Biochemist: A glycine sits mid-helix in this binding site, leaving a gap where a side chain would normally be. The target is an LXG domain-containing protein from Lapidilactobacillus, and its partner is a 64-residue minibinder.

The target reads: MANKLQQKAMRYGTTINQVIEQTEKMQETLDPMFKELKEKMVDQELDDLALDRYNEIRQGFAAGTQTYTELLRQLNQAQAPARLMGNHHSLVNAFSDFVKGCQAMTDSLHEDQTIDEGQFAQAEKDQDDATERLSKYLTKIGAFA

The starting binder reads: SKKKNKEKRFGGRPSKEELAEILLSMLISTVKFFYDDAPNGDVDIEAVKKYIDDSLDVIERILQ

Modelled complex:
Amino acid sequence: MANKLQQKAMRYGTTINQVIEQTEKMQETLDPMFKELKEKMVDQELDDLALDRYNEIRQGFAAGTQTYTELLRQLNQAQAPARLMGNHHSLVNAFSDFVKGCQAMTDSLHEDQTIDEGQFAQAEKDQDDATERLSKYLTKIGAFA
Amino acid sequence: SKKKNKEKRFGGRPSKEELAEILLSMLISTVKFFYDDAPNGDVDIEAVKKYIDDSLDVIERILQ
């Protein structure tokens, strides 16, 4: 049987694998919705988007943010090996900031088919900044696991 | 609730191939740690095989 430290390392690796896979899967669903919505916003054609499609995108963004919140909880509960604890803590913080950006973007989509474009743009920047840090700390964790 | 296009997902442009490389590197490092930390060289071969198989399955699904 694997000892406690070996089991901890394998469970941690399994958790990281799952979080990355589920994040990638959700992004495949959300990316086309985001691109469609942003194209309408940039071209000032939001009114051309059917109400039922707009609401589908809003619901998609909300469901995606809920999924990322659950993944954040799983990541935060993960027991990182001692050698990875600093990088893991940084990874959790970056993922938390990503989720906050996702929530802020979702909140910018109002029920009356109006968008707070300043909040949307800031949320997009916050997501980009967080994902840059996510990539950095994932790379470090993979190198020194 | 979503990132820009694929090219901006994890800061800069972590492609599916870059993610797979990160996860493969972690797999290799974790297995090496498992053997380096084994008391008296006693390694749970079945646990290691399962971890490798499960990890490679994830990597394969990401690359699809």

Structural biologist: That glycine is target G13. Every structure here is computed, and each swap's effect is inferred from the predicted interface rather than measured.

Biochemist: With the starting binder as the baseline, will K to L at position 4 and Y to L at position 51 let it engage the target more strongly?

Structural biologist: No, far less strongly, by prediction. Binder K4 has no steady contact, while Y51, on helix 3, rests against target M10 and G13. The variant has no reliable bound arrangement. I suspect the lost ring, though this round cannot separate the swaps.

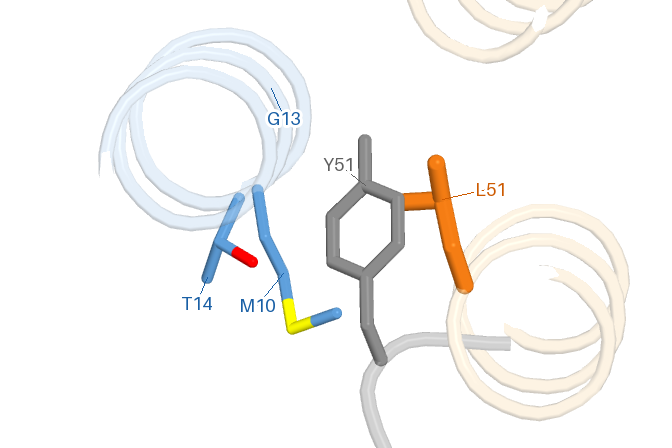
Y to L at binder position 51 near target M10 and G13, with the old side chain gray, the new orange and target residues blue. Only one of the repeated predictions is pictured each time, with dashes for its possible hydrogen bonds; the text goes by what most predictions agree on, which may be fewer bonds.

Biochemist: Would L to F at position 23 make the binder better?

Structural biologist: Probably not; it looks far worse. Binder L23, on helix 2, meets target I20, and with phenylalanine the binder cannot be placed confidently. The ring may be too bulky for that spot.

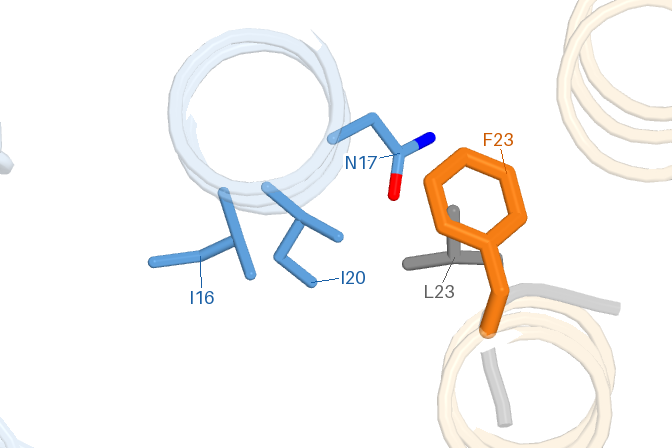
L to F at position 23, near target I16, N17 and I20.

Biochemist: Is T to W at position 30 bad news for binding?

Structural biologist: No, good news: predicted binding rises. On helix 2, T30 touches only target A9. Tryptophan keeps that, hydrogen-bonds to A9's backbone and reaches target Y12, L84, I141 and F144. The added burial probably outweighs binder S25 leaving target G142. This becomes the baseline.

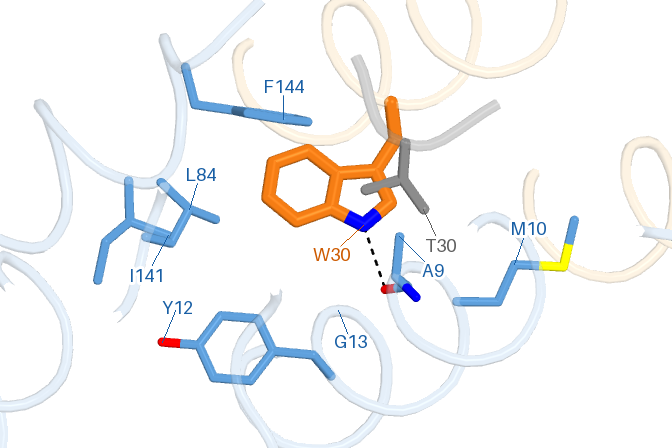
T to W at position 30, near target A9, Y12, L84, I141 and F144.

Biochemist: Will Y to S at position 51 give a stronger grip?

Structural biologist: No, a far weaker one is predicted. Tyrosine covers target M10 and G13, whereas serine leaves no dependable complex. This swap comes alone, so position 51 itself matters, probably because a broad ring can lie over the gap at the glycine.

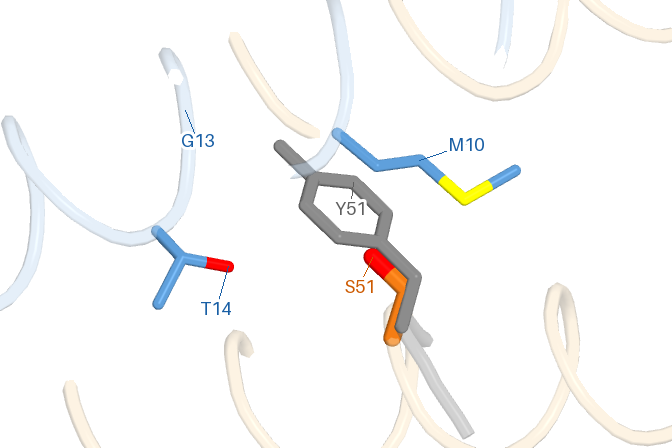
Y to S at position 51, near target M10, G13 and T14.

Biochemist: Would I to L at position 22, with I to H at position 62, improve the binder?

Structural biologist: Probably not; it looks much worse. Binder I22 sits against target L138, and I62 against target E21. The variant's placement is too uncertain to read new contacts. Either the altered branching or the more polar histidine could be responsible.

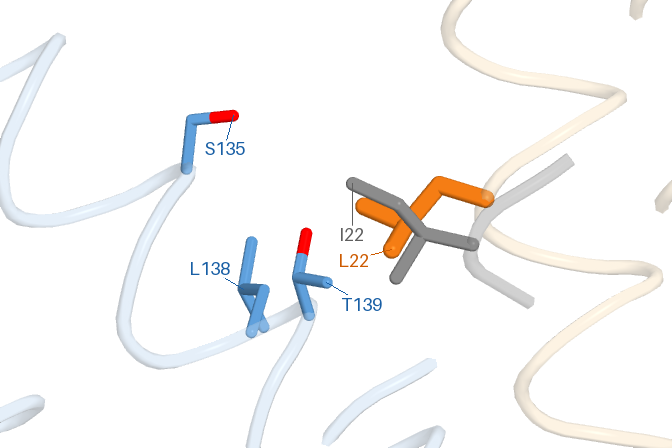
I to L at position 22, near target S135, L138 and T139.

Biochemist: Frankly, are R to W at position 13 and D to N at position 37 bad news?

Structural biologist: No, very good news: predicted binding rises sharply. In the loop before helix 2, R13 leans only on target Q27. Tryptophan adds target T23, F95, F98, T131 and L134, a largely hydrophobic patch suited to an indole ring. Position 37 merely grazes target N3 and L5 either way. The contacts point to tryptophan, but neither swap is isolated, and both enter the baseline.

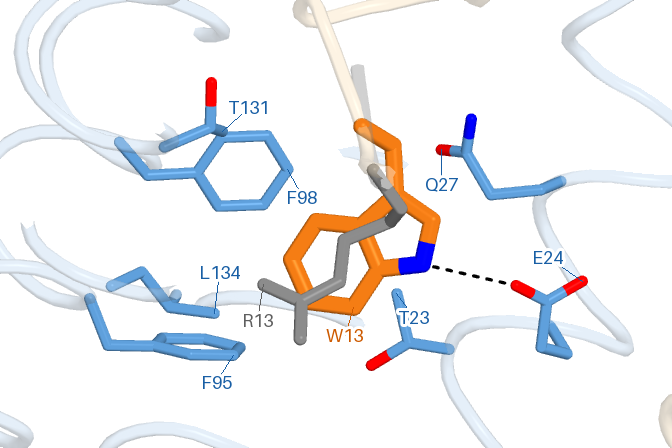
R to W at position 13, near target Q27, F95, F98 and L134.

Biochemist: Will the binder engage more strongly with F to V at position 10, I to S at position 22 and L to H at position 23?

Structural biologist: No, the prediction is far weaker. Valine keeps F10's backbone hydrogen bonds to target Q27 and D31 but no longer reaches target F61, Y68, C102 or M105. Serine lets go of target L138, while histidine stays on target I20 and adds N17. Lost hydrophobic packing is the likely cost, though the blame cannot be divided.

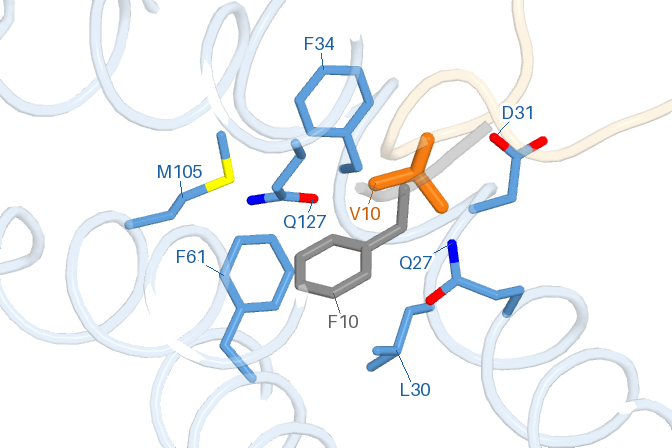
F to V at position 10, near target L30, F34, F61 and M105.

Biochemist: Would G to W at position 11, L to K at position 23 and N to L at position 37 make it better?

Structural biologist: Probably not; it looks worse. G11 only skims the target, whereas tryptophan enters the pocket binder F10 uses, and F10 loses target C102. Lysine keeps target I20 and hydrogen-bonds to N17, and leucine settles against target L5 and Q6. Despite these gains, the rings may compete, or a charge may sit poorly beside I20.

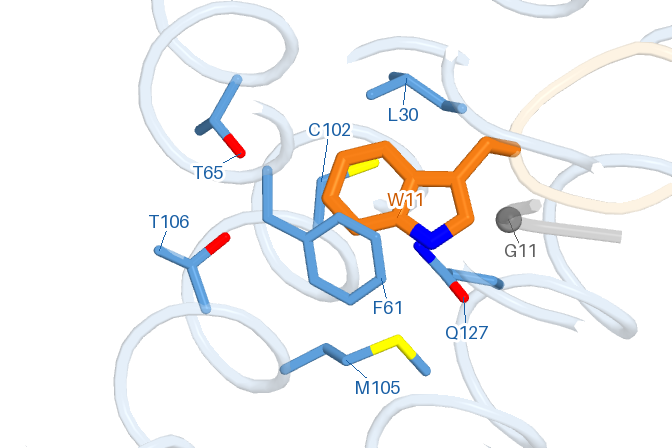
G to W at position 11, near target L30, F61, C102 and M105.

Biochemist: Does binding suffer with G to S at position 11, G to N at position 12 and F to W at position 33?

Structural biologist: No, the predicted news is neutral. Serine gains hydrogen bonds to target Q127 and T131, and position 12's backbone bond moves from target T131 to D128. Position 33 keeps target F144 but loses L5 and A9. Gains and losses may cancel, and the baseline stays.

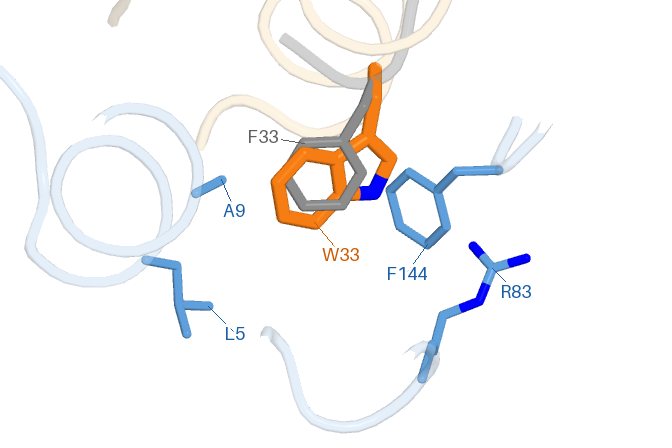
F to W at position 33, near target L5, A9, R83 and F144.

Biochemist: Will R to T at position 9 and I to Y at position 22 strengthen engagement?

Structural biologist: No, it is predicted to be about as strong. Threonine still touches target D31 but gives up arginine's salt bridges to E24 and D31. Tyrosine retains target L138 and adds a hydrogen bond to S135. That may compensate, or those salt bridges may be worth little.

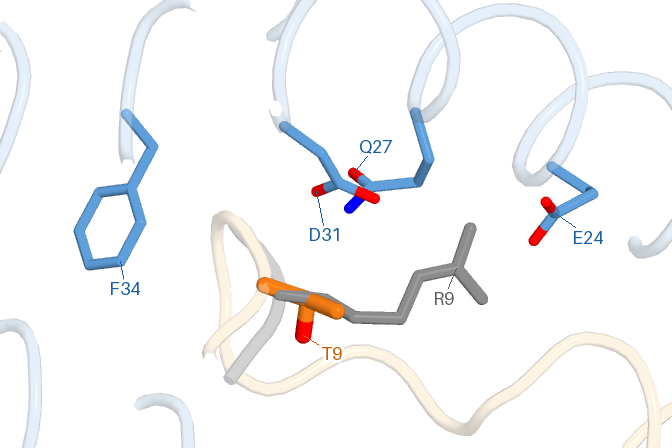
R to T at position 9, near target E24, Q27 and D31.

Biochemist: Would M to F at position 26 be an improvement?

Structural biologist: Probably not; it looks unchanged. Both side chains lie against target G13, I16 and G142. The ring adds target Y12 and I141, but the backbone hydrogen bond with G142 disappears, perhaps offsetting the extra packing.

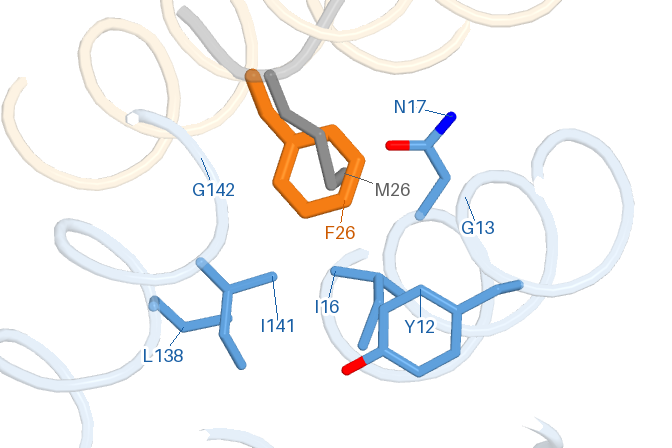
M to F at position 26, near target Y12, I16, I141 and G142.

Biochemist: Is it bad news to combine F to L at position 10, Y to V at position 51 and I to M at position 62?

Structural biologist: Yes, predicted binding suffers. Leucine, like valine earlier, misses target F61, Y68, C102 and M105. Position 51 keeps target M10 but uncovers G13, and position 62 keeps target E24 but loses E21. Removing the aromatic rings is a plausible cause, though no swap is isolated.

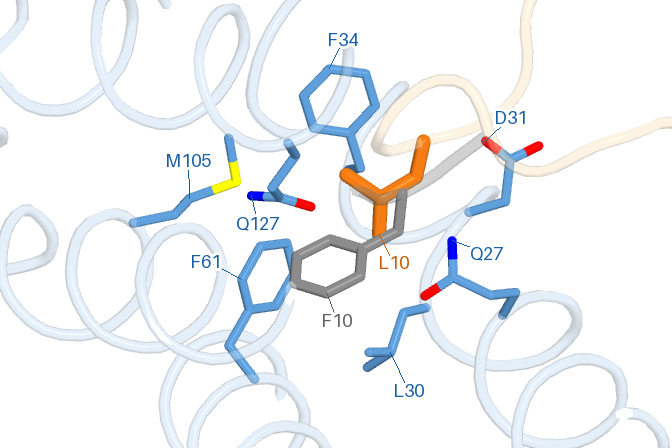
F to L at position 10, near target L30, F34, F61 and M105.

Biochemist: Will K to N at position 8 let the binder hold on more strongly?

Structural biologist: No, about as strongly, as modelled. Lysine touches target F34 and forms salt bridges with target E124 and D128; asparagine touches target K35 instead. Those charge pairs seem dispensable, perhaps because water competes for them.

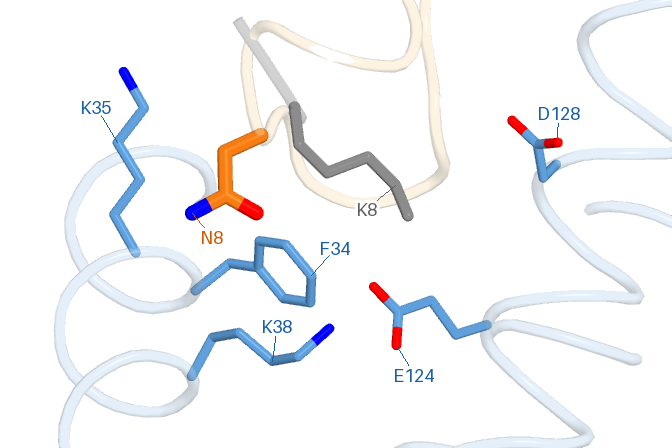
K to N at position 8, near target F34, K35, E124 and D128.

Biochemist: Would M to L at position 26, W to T at position 30 and F to V at position 34 make the binder better?

Structural biologist: Probably, yes, and all three enter the baseline. Leucine keeps target I16 and G142, backbone bond included, and trades G13 for I141 and F144. By now binder W30 contacts only target A9, so it may have little left to lose; threonine drops the hydrogen bond but touches A9 and M10. Valine stays against target Q6 and M10, without the backbone bond to Q6. Binder S25, S29 and F33 also gain contacts, so smaller side chains may together seat helix 2 better.

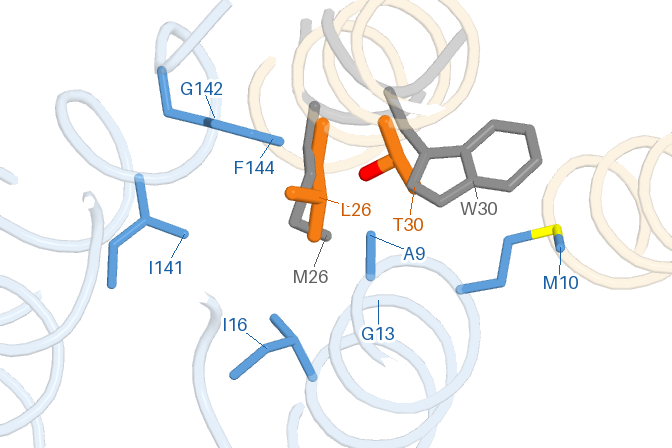
M to L at position 26 and W to T at position 30, near target A9, I16, I141 and F144.

Biochemist: Do E to D at position 7 and V to I at position 34 spell trouble for binding?

Structural biologist: No, the prediction is neutral. Binder E7 only brushes target K35, and aspartate has no lasting contact. Isoleucine meets target Q6 and M10 as valine does, so either branched side chain seems to fit.

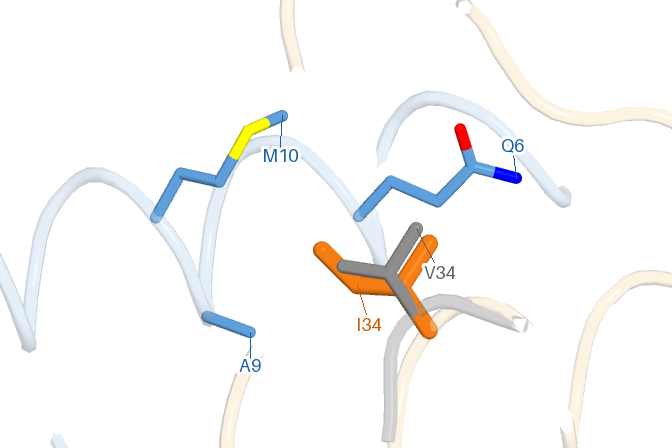
V to I at position 34, near target Q6, A9 and M10.

Biochemist: Will K to R at position 6, F to Y at position 10 and S to P at position 25 tighten the interaction?

Structural biologist: No, expected binding is about the same. Position 6 has no steady partner either way. Tyrosine keeps most of F10's pocket contacts and hydrogen-bonds to target Q127. Proline loses serine's hydrogen bond to target G142, and binder W13 slips off target F95, F98 and T131. Keeping a ring at position 10 may help the design absorb those losses.

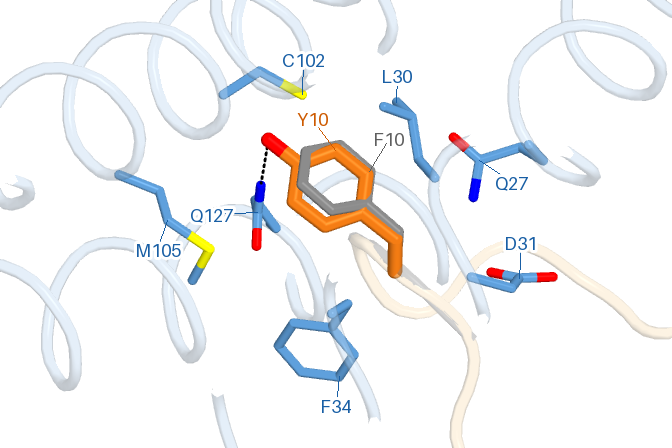
F to Y at position 10, near target L30, F34, M105 and Q127.

Biochemist: Would W to Y at position 13 and N to F at position 37 give a better binder?

Structural biologist: Probably not; it looks level with the baseline. Tyrosine loses target E24, F95 and T131 but keeps T23, Q27, F98 and L134, adding a hydrogen bond to T23. Position 37 retains its backbone bond to target Q6 and gains R83. The smaller ring at 13 may cover enough of the patch.

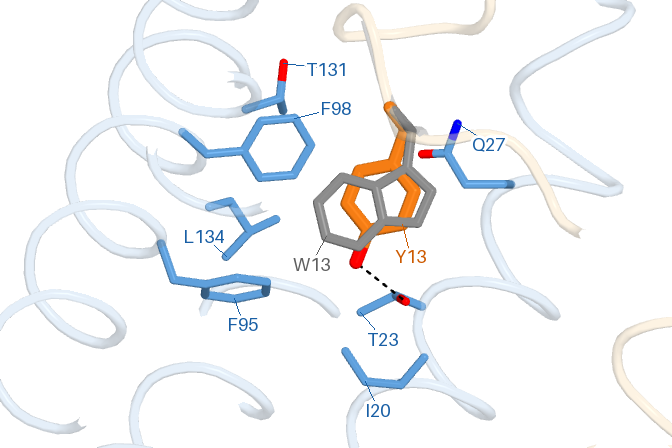
W to Y at position 13, near target T23, Q27, F98 and L134.

Biochemist: Which design comes out best overall?

Structural biologist: The current baseline, predicted to be far better than the start. It carries R to W at position 13, M to L at position 26, F to V at position 34 and D to N at position 37, with position 30 back at threonine.

Its sequence is: SKKKNKEKRFGGWPSKEELAEILLSLLISTVKFVYDNAPNGDVDIEAVKKYIDDSLDVIERILQ

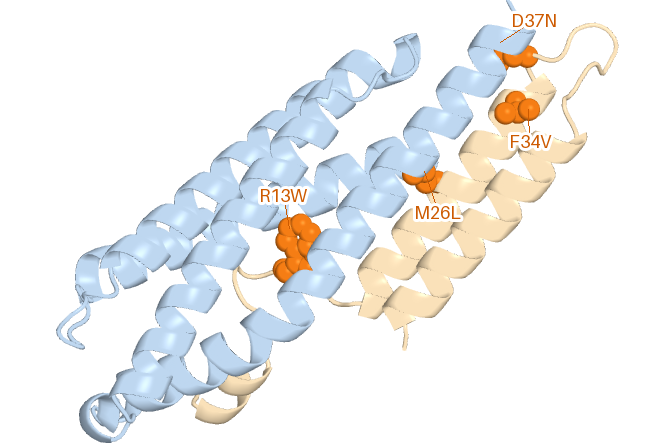
The whole final complex, with the target pale blue, the binder pale orange and side chains that differ from the start as orange spheres.

Biochemist: So what does this target want from a binder?

Structural biologist: The predictions favor aromatic anchors: phenylalanine or tyrosine at binder position 10 for the pocket around target F61 and C102, tryptophan or perhaps tyrosine at 13 against target F98 and L134, and tyrosine at 51 over target M10 and G13. Along helix 2, they favor leucine at 23, a side chain at 22 that reaches target L138, and the compact combination of L26, T30 and V34. The salt bridges from positions 8 and 9 look negotiable. The predictions argue against shrinking position 51 or putting phenylalanine at 23 and, less certainly because the swaps come in groups, against losing the ring at 10, crowding it from 11 or making 23 polar.